The target is an HPr family phosphocarrier protein from Ligaoa zhengdingensis, or possibly one domain of it.

Target sequence: MKQKSIVLEAPCDIYNSRARDLHYAIQESGGEVFIEKLSSHKSCRGTHLLPILSLGIEKGDQIRLSTSDGHTDLPDLVRVLYQ

Starting nanobody, numbered sequentially along the chain: QVQLVESGGGLVQAGDSLRLSCAASGRSTSDYATAWFRQAPGKEREFVAAIGGNGEFKYYADSVRGRFTISKDNAKNTVNLRMNSLKSEDTAIYYCAALEGTPGLINIDDEDYKYWGQGTQVTVSS

Predicted starting complex, target first:
């Protein structure tokens, strides 16, 4: 089964309100989205806020978002990080 | 419309280096994320490496990280893939692909890429 993925450099620290914004965008999409911090190989589901915070993503870190749901627009989800 | 032409493939021995080039025409590579994919006989096409439109963000598949280097030459409107320490497992047709992109973001799935070259063969003999 083919999984869709994007990789990006975090444009900001993903902590506090930024983590919450990403979490809510993923929830609103209805898709199952995984977030991975590449340097640490830690990953989590984006449907839960505390795991996202635990990734410890700082500006410039490379992260991967992935989904097996072909309807989820991954680039659109991360727009909340570029405010 | 952008057209992509790969060059630099060939037959080499394991341990050798090779440099692939992807020449773009029609529009500047700064408007596109550019990726290399490869397909070995009997296998699915797989992501190798990509570089963002601004040339700063680069991402590599695990199987090539540390051995391959992707770079962009804006003056020549080309994207290059330097392949060091080649292995027989690197034998494949290498394809250059492009997609209008957001700086700092790279798509991994080949189905997301709009523009494709016709490929260049790399054969690594042991």
């Amino acid at each position: 089964m083919k999984q869709k993925s994007i990789v990006l450099e975090a444009p900001c620290d993903i902590y506090n309100s930024r983590a919450r914004d990403l979490h809510y965008a993923i929830q609103e999409s209805g898709g199952e989205v995984f977030i991975e911090k590449l340097s640490s190989h830690k990953s989590c589901r984006g449907t839960h806020l505390l795991p996202i915070l635990s990734l410890g993503i700082e500006k410039g870190d490379q992260i991967r978002l992935s989904t097996s749901d072909g309807h989820t627009d991954l680039p659109d989800l991360v727009r909340v990080l570029y405010q | 419309q952008v057209q992509l032409v790969e060059s630099g493939g060939g037959l080499v021995q394991a341990g050798d280096s090779l440099r692939l080039s992807c020449a773009a025409s029609g529009r500047s590579t700064s408007d596109y994320a550019t990726a290399w994919f490869r397909q070995a006989p009997g296998k699915e096409r797989e992501f190798v490496a990509a570089i963002g439109g601004n040339g700063e963000f680069k991402y590599y598949a695990d199987s090539v990280r540390g051995r391959f280097t992707i770079s962009k030459d804006n003056a020549k409107n080309t994207v290059n893939l330097r392949m060091n320490s080649l292995k027989s497992e690197d034998t494949a047709i290498y394809y250059c692909a492009a997609l209008e992109g957001t700086p700092g973001l790279i798509n991994i799935d080949d189905e997301d890429y709009k523009y494709w070259g016709q490929g260049t063969q790399v054969t690594v003999s042991s």

All structures here are computed, and the effect of each change is judged from the modelled interface, with nothing measured by experiment.

T102Y, in the nanobody's CDR3, comes out far ahead of the starting design in the prediction. The threonine has no steady contact with the target, whereas the tyrosine lies against Y82 on a target helix. The larger side chain probably helps by reaching and covering an aromatic surface that threonine leaves unused. Elsewhere, the salt bridge to target K2 from binder D109 gives way to one from E111, and binder Y59 loses touch with target L38. This mutant becomes the reference, the design on which further changes are made and against which they are judged.

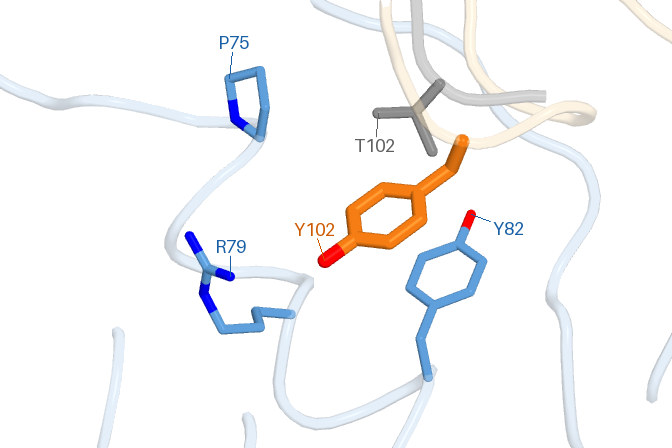
T102Y near target P75, R79 and Y82, with the old side chain in gray, the new one in orange and target residues in blue. Dashes in these pictures mark polar contacts in a single prediction; only those that persist from model to model count as bonds in the text.

With Y59P+D109S, predicted binding is much weaker. In the reference, Y59 in CDR2 rests on target V7 and hydrogen-bonds to target R64, while D109 in CDR3 lies against target K4. The mutant cannot be placed reliably on the target, so there are no new contacts to read. Proline removes an aromatic ring and constrains the backbone, and serine removes a negative charge beside a lysine, but this pair alone cannot show which matters.

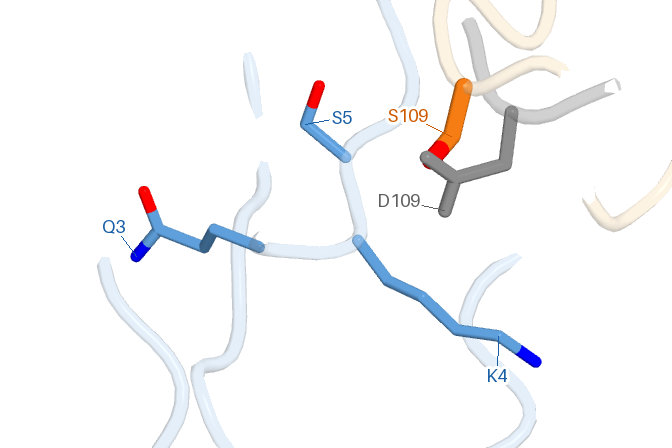
The D109S change, with target Q3, K4 and S5.

D112F is strongly disfavored by the calculation. The CDR3 aspartate forms a salt bridge with target K4, and the phenylalanine replaces this with nonpolar contact to K4 and P75. Binder L105 also loses contact with target I6, and the salt bridge to target K2 moves from E111 back to D109. A bulky ring probably suits this charged spot poorly and disturbs the neighboring loop residues. D112 stays.

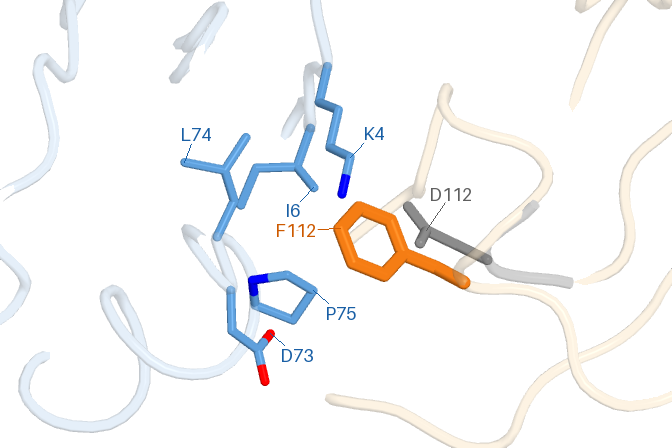
D112F among target K4, I6, D73, L74 and P75.

I108L is expected to be a stronger binder. Both isomers make a backbone-to-backbone hydrogen bond with target S5 and sit against S5 and V7, where CDR3 runs alongside a target strand. The contacts at 108 therefore do not explain the gain, although nearby binder I106 now also rests against target V7. Moving the side-chain branch away from the backbone may let the loop settle more closely. The change is carried into the reference.

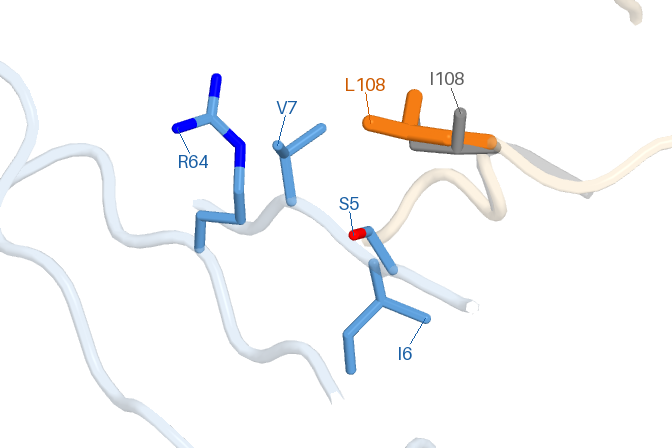
I108L beside target S5, I6, V7 and R64.

F57L+I106V comes out ahead in the prediction. At 57 in CDR2, leucine covers the same target residues as phenylalanine: V7, L8, E9 and Q62. At 106 in CDR3, valine keeps isoleucine's backbone hydrogen bond and side-chain contact with target V7. The differences appear nearby, where binder N54 gains a hydrogen bond to target E9 and binder Y59 regains target L38. Smaller hydrophobic side chains may allow a snugger fit around V7, though neither change can be credited separately. Both enter the reference.

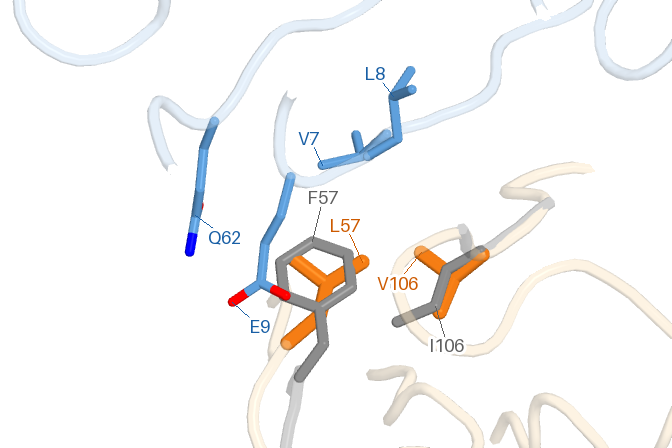
F57L+I106V, with target V7, L8, E9 and Q62.

D109E leaves predicted binding essentially unchanged. In the current reference, the aspartate lies against target K4 and hydrogen-bonds to the backbone of target S5, and glutamate does the same. The position seems to have room for a longer acid but no use for the extra reach, so D109 remains.

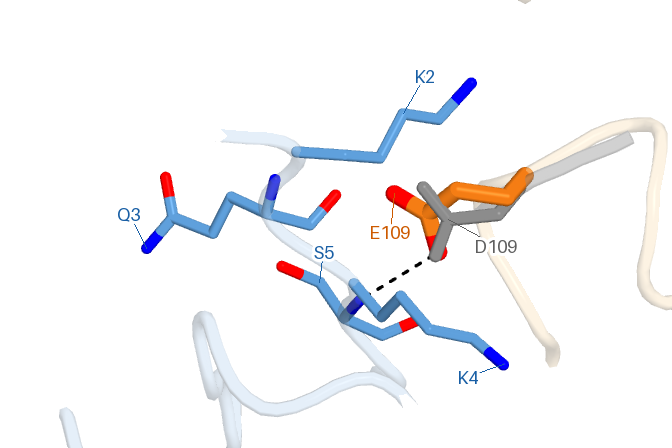
D109E next to target K2, Q3, K4 and S5.

For L108F, the prediction falls far behind the reference. Leucine sits on target S5 and V7 while its backbone pairs with S5, but with phenylalanine the model finds no dependable arrangement of the complex. One plausible reading is that a broad, rigid ring cannot fit here while the two backbones stay close enough to pair. The change is dropped.

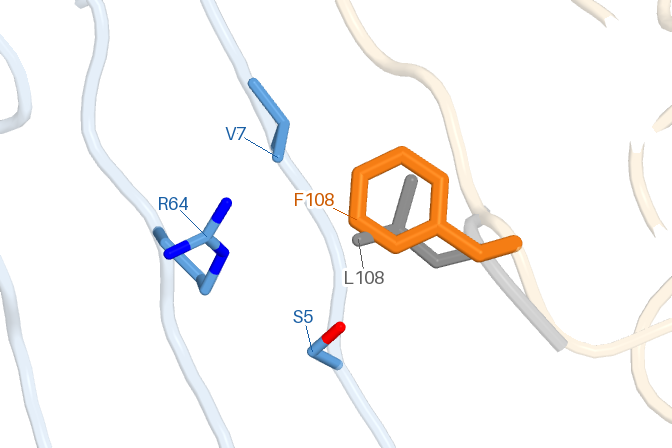
L108F, with target S5, V7 and R64.

The calculation is about neutral toward E56G. This CDR2 glutamate sits near the likewise negative target E9, and glycine removes the like-charge pairing while making only glancing contact with E9. The repulsion may be mild to begin with, or any relief may be offset by a more flexible loop. The reference keeps E56.

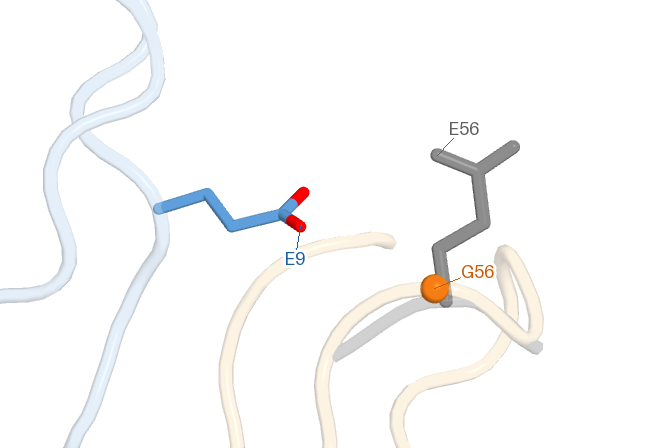
E56G near target E9.

Predicted binding is weaker with L57S. Leucine spreads over target V7, L8, E9 and Q62, whereas serine offers only a hydrogen bond to E9. The backbone of binder K58 picks up a hydrogen bond to target Q62, and binder N54 loses its bond to E9. The new polar contacts apparently do not make up for the surface that a hydrophobic side chain covers, and L57 is retained.

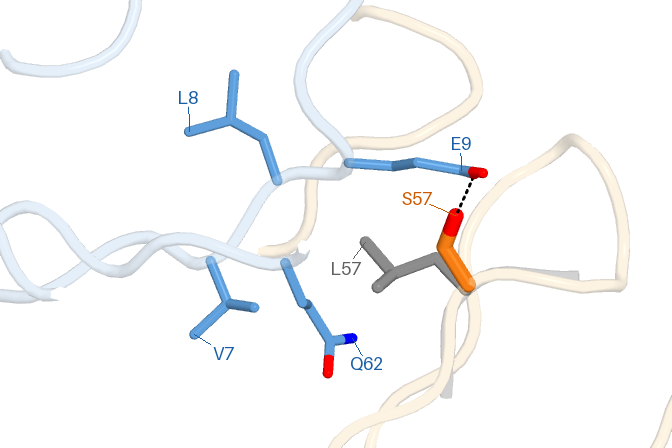
L57S, with target V7, L8, E9 and Q62.

D112E comes out roughly level with the reference in the prediction. Glutamate preserves the salt bridge with target K4, and binder N107 comes to lie against target I6 without evident benefit. Set beside D112F, this suggests that the position suits an acidic side chain of either length better than a large nonpolar one. The change is not adopted.

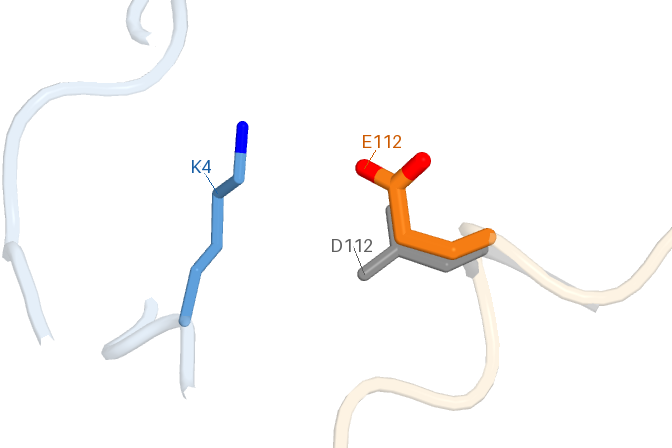
D112E and target K4.

L105T is disfavored by the calculation. This CDR3 leucine lies against target I6 and L8 on the strand and P75 on the helix, spanning a hydrophobic patch between them. The shorter, more polar threonine touches only L8. Binder Y102 gains contact with target V78, and binder N107 with target I6, but these do not appear to compensate for the poorly filled patch. L105 stays.

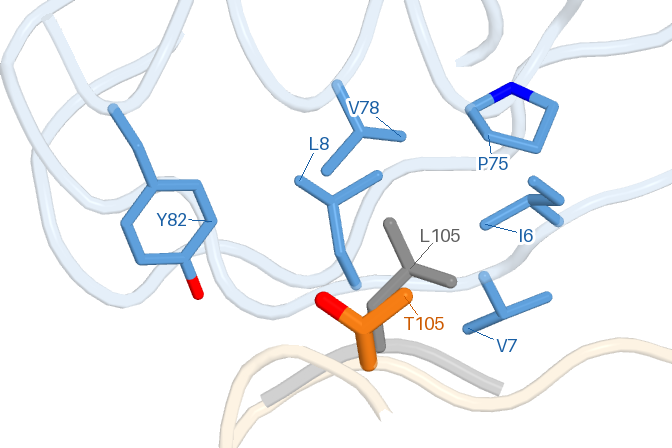
L105T among target I6, V7, L8, P75, V78 and Y82.

With L105M, the expected binding strength is about the same. Methionine reaches target I6, L8 and P75, just as leucine does. The site seems to need a nonpolar side chain of sufficient length more than it needs leucine's particular branching. With nothing gained, the reference is unchanged.

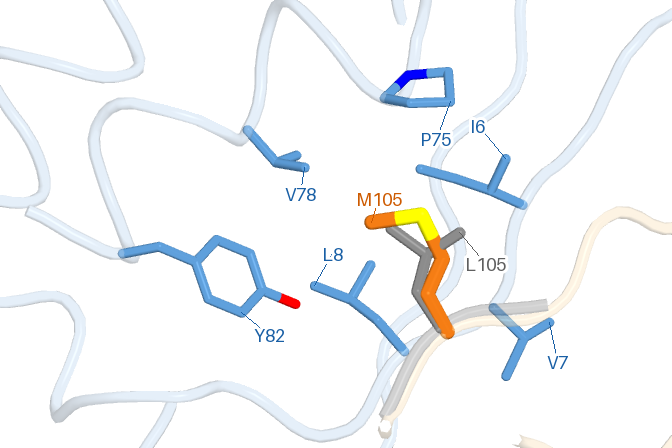
L105M, with target I6, V7, L8, P75, V78 and Y82.

L105A is expected to be a weaker binder. Alanine still touches target I6 and L8 but falls short of P75. Binder Y102 gains contact with target V78, while binder V106 loses its side-chain contact with target V7. Alanine and threonine both miss P75, and leucine and methionine both reach it, which supports the idea that this position should span from strand to helix. Leucine is kept.

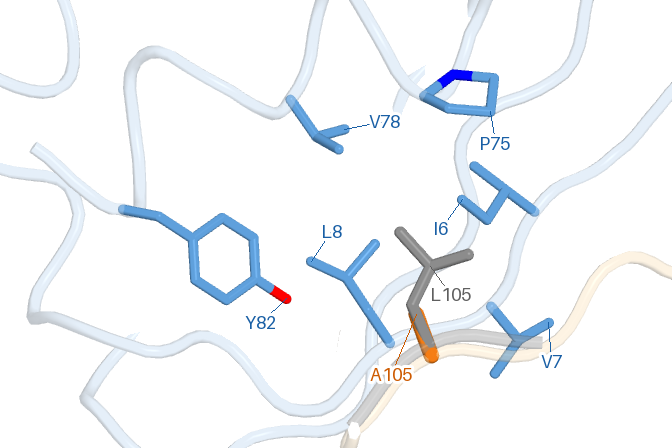
L105A in the vicinity of target I6, V7, L8, P75, V78 and Y82.

Y59F+D109S makes little difference to predicted binding. Phenylalanine keeps the tyrosine's contacts with target V7 and L38 but lacks the hydroxyl that bonds to target R64. Serine, like aspartate, lies against target K4 and hydrogen-bonds to the backbone of S5, and binder N107 gains contact with target I6. Neither the hydroxyl at 59 nor the charge at 109 looks essential. This also makes proline the likelier cause of the Y59P+D109S result, although that pair was made on an earlier reference. Neither change is carried forward.

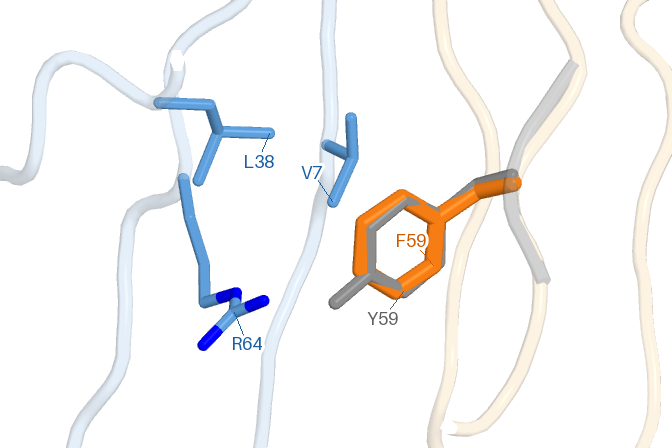
The Y59F change, with target V7, L38 and R64.

L108P comes out far behind in the prediction. Proline still touches target S5, but leucine's backbone hydrogen bond to S5 and its contact with V7 are gone, as is the bond from binder N54 to target E9. Proline has no backbone NH to donate and restricts the shape of the chain, so it probably breaks the pairing between CDR3 and the target strand. The reference keeps L108.

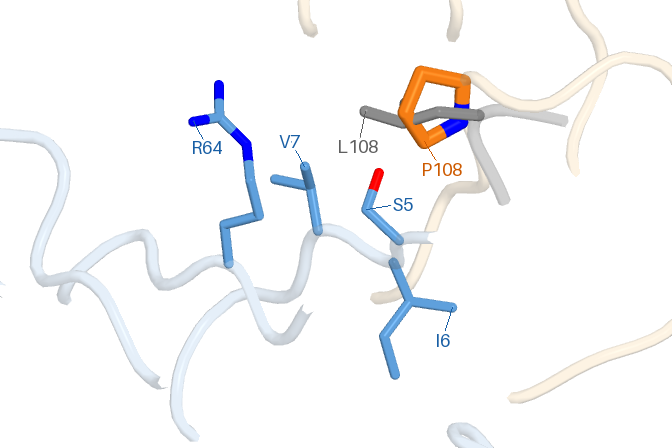
L108P beside target S5, I6, V7 and R64.

D109N is neither favored nor disfavored by the calculation. Asparagine stays against target K4 but loses the hydrogen bond to the backbone of target S5. Binder D112 also loses its salt bridge with K4, while binder N107 gains contact with target I6. Position 109 again appears tolerant. The result also suggests that the D112 salt bridge is dispensable here, so its loss may not be the whole explanation for D112F. D109 remains.

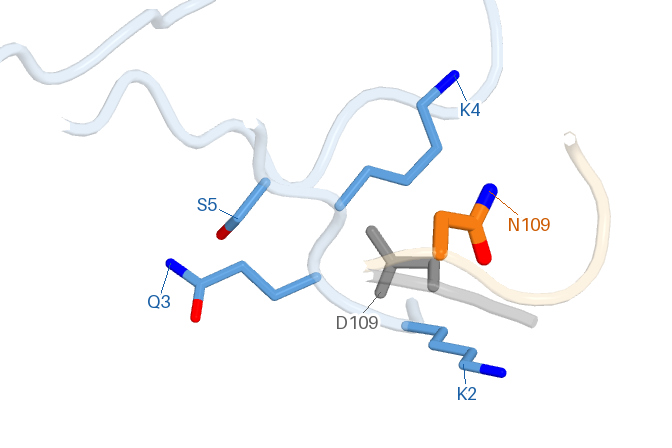
D109N next to target K2, Q3, K4 and S5.

Predicted binding is far weaker for G104A+D109K. In the reference, G104 in CDR3 makes a backbone-to-backbone hydrogen bond with target E9, and D109 contacts target K4 and S5. The mutant yields no trustworthy bound structure. An added methyl could crowd the backbone pairing or hinder a loop shape that glycine allows, and a lysine at 109 could be repelled by target K2 and K4. The two effects cannot be separated, and both changes are discarded.

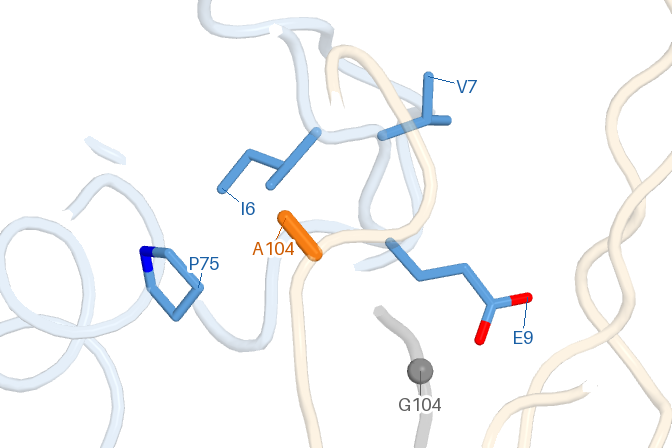
G104A, with the mutant laid onto the earlier design's pose, near target I6, V7, E9 and P75.

The calculation strongly disfavors L105W+E111Y. Tryptophan keeps leucine's contacts with target I6, L8 and P75 and extends to V78. At 111 in CDR3, glutamate only grazes target K2 and K4, whereas tyrosine lies against K2. Meanwhile target E9 loses its hydrogen bonds to binder N54 and the G104 backbone, along with its contact with binder L57. The large indole may lever the binder away from that end of the strand, but the loss of an acid near the lysines could also contribute. Neither change is kept.

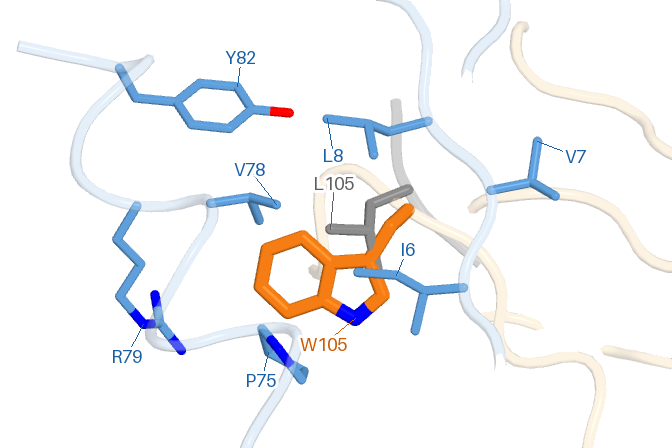
The L105W change among target I6, V7, L8, P75, V78, R79 and Y82.

The best design overall carries F57L+T102Y+I106V+I108L. It comes out far ahead of the starting nanobody in the prediction, and its interface is modelled with confidence.

Final sequence: QVQLVESGGGLVQAGDSLRLSCAASGRSTSDYATAWFRQAPGKEREFVAAIGGNGELKYYADSVRGRFTISKDNAKNTVNLRMNSLKSEDTAIYYCAALEGYPGLVNLDDEDYKYWGQGTQVTVSS

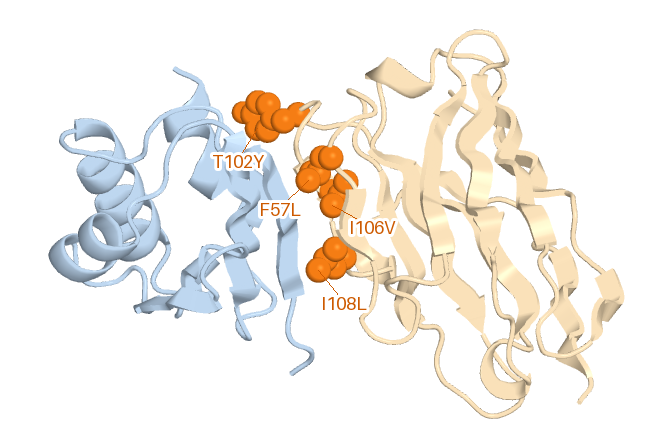
The whole final complex, with the target in pale blue, the binder in pale orange and the side chains that differ from the start as orange spheres.

The predictions favor a binder whose CDR3 pairs with the target strand, through backbone hydrogen bonds from binder 104, 106 and 108 to target E9, V7 and S5. Moderately sized hydrophobic side chains suit the surface around that pairing: leucine at 108 over target S5 and V7, valine at 106 against V7, and leucine at 57 over V7, L8, E9 and Q62. Position 105 needs leucine or methionine to span target I6, L8 and P75. The largest gain comes from tyrosine at 102, which reaches target Y82, and either tyrosine or phenylalanine serves at 59, against target V7 and L38.

The polar edges are more forgiving. Binder D110 and an acid at 112 complement target K2 and K4, position 109 accepts acidic or small neutral polar residues, and removing the acid at 56 brings no predicted benefit.

The calculations argue against proline or phenylalanine at 108, phenylalanine at 112, serine at 57 and short side chains at 105. Proline at 59, alanine at 104, lysine at 109, tryptophan at 105 and tyrosine at 111 also call for caution, though each appears only in a strongly disfavored pair. Above all, the predictions favor side chains that fill the target's nonpolar surface while leaving the backbone pairing intact.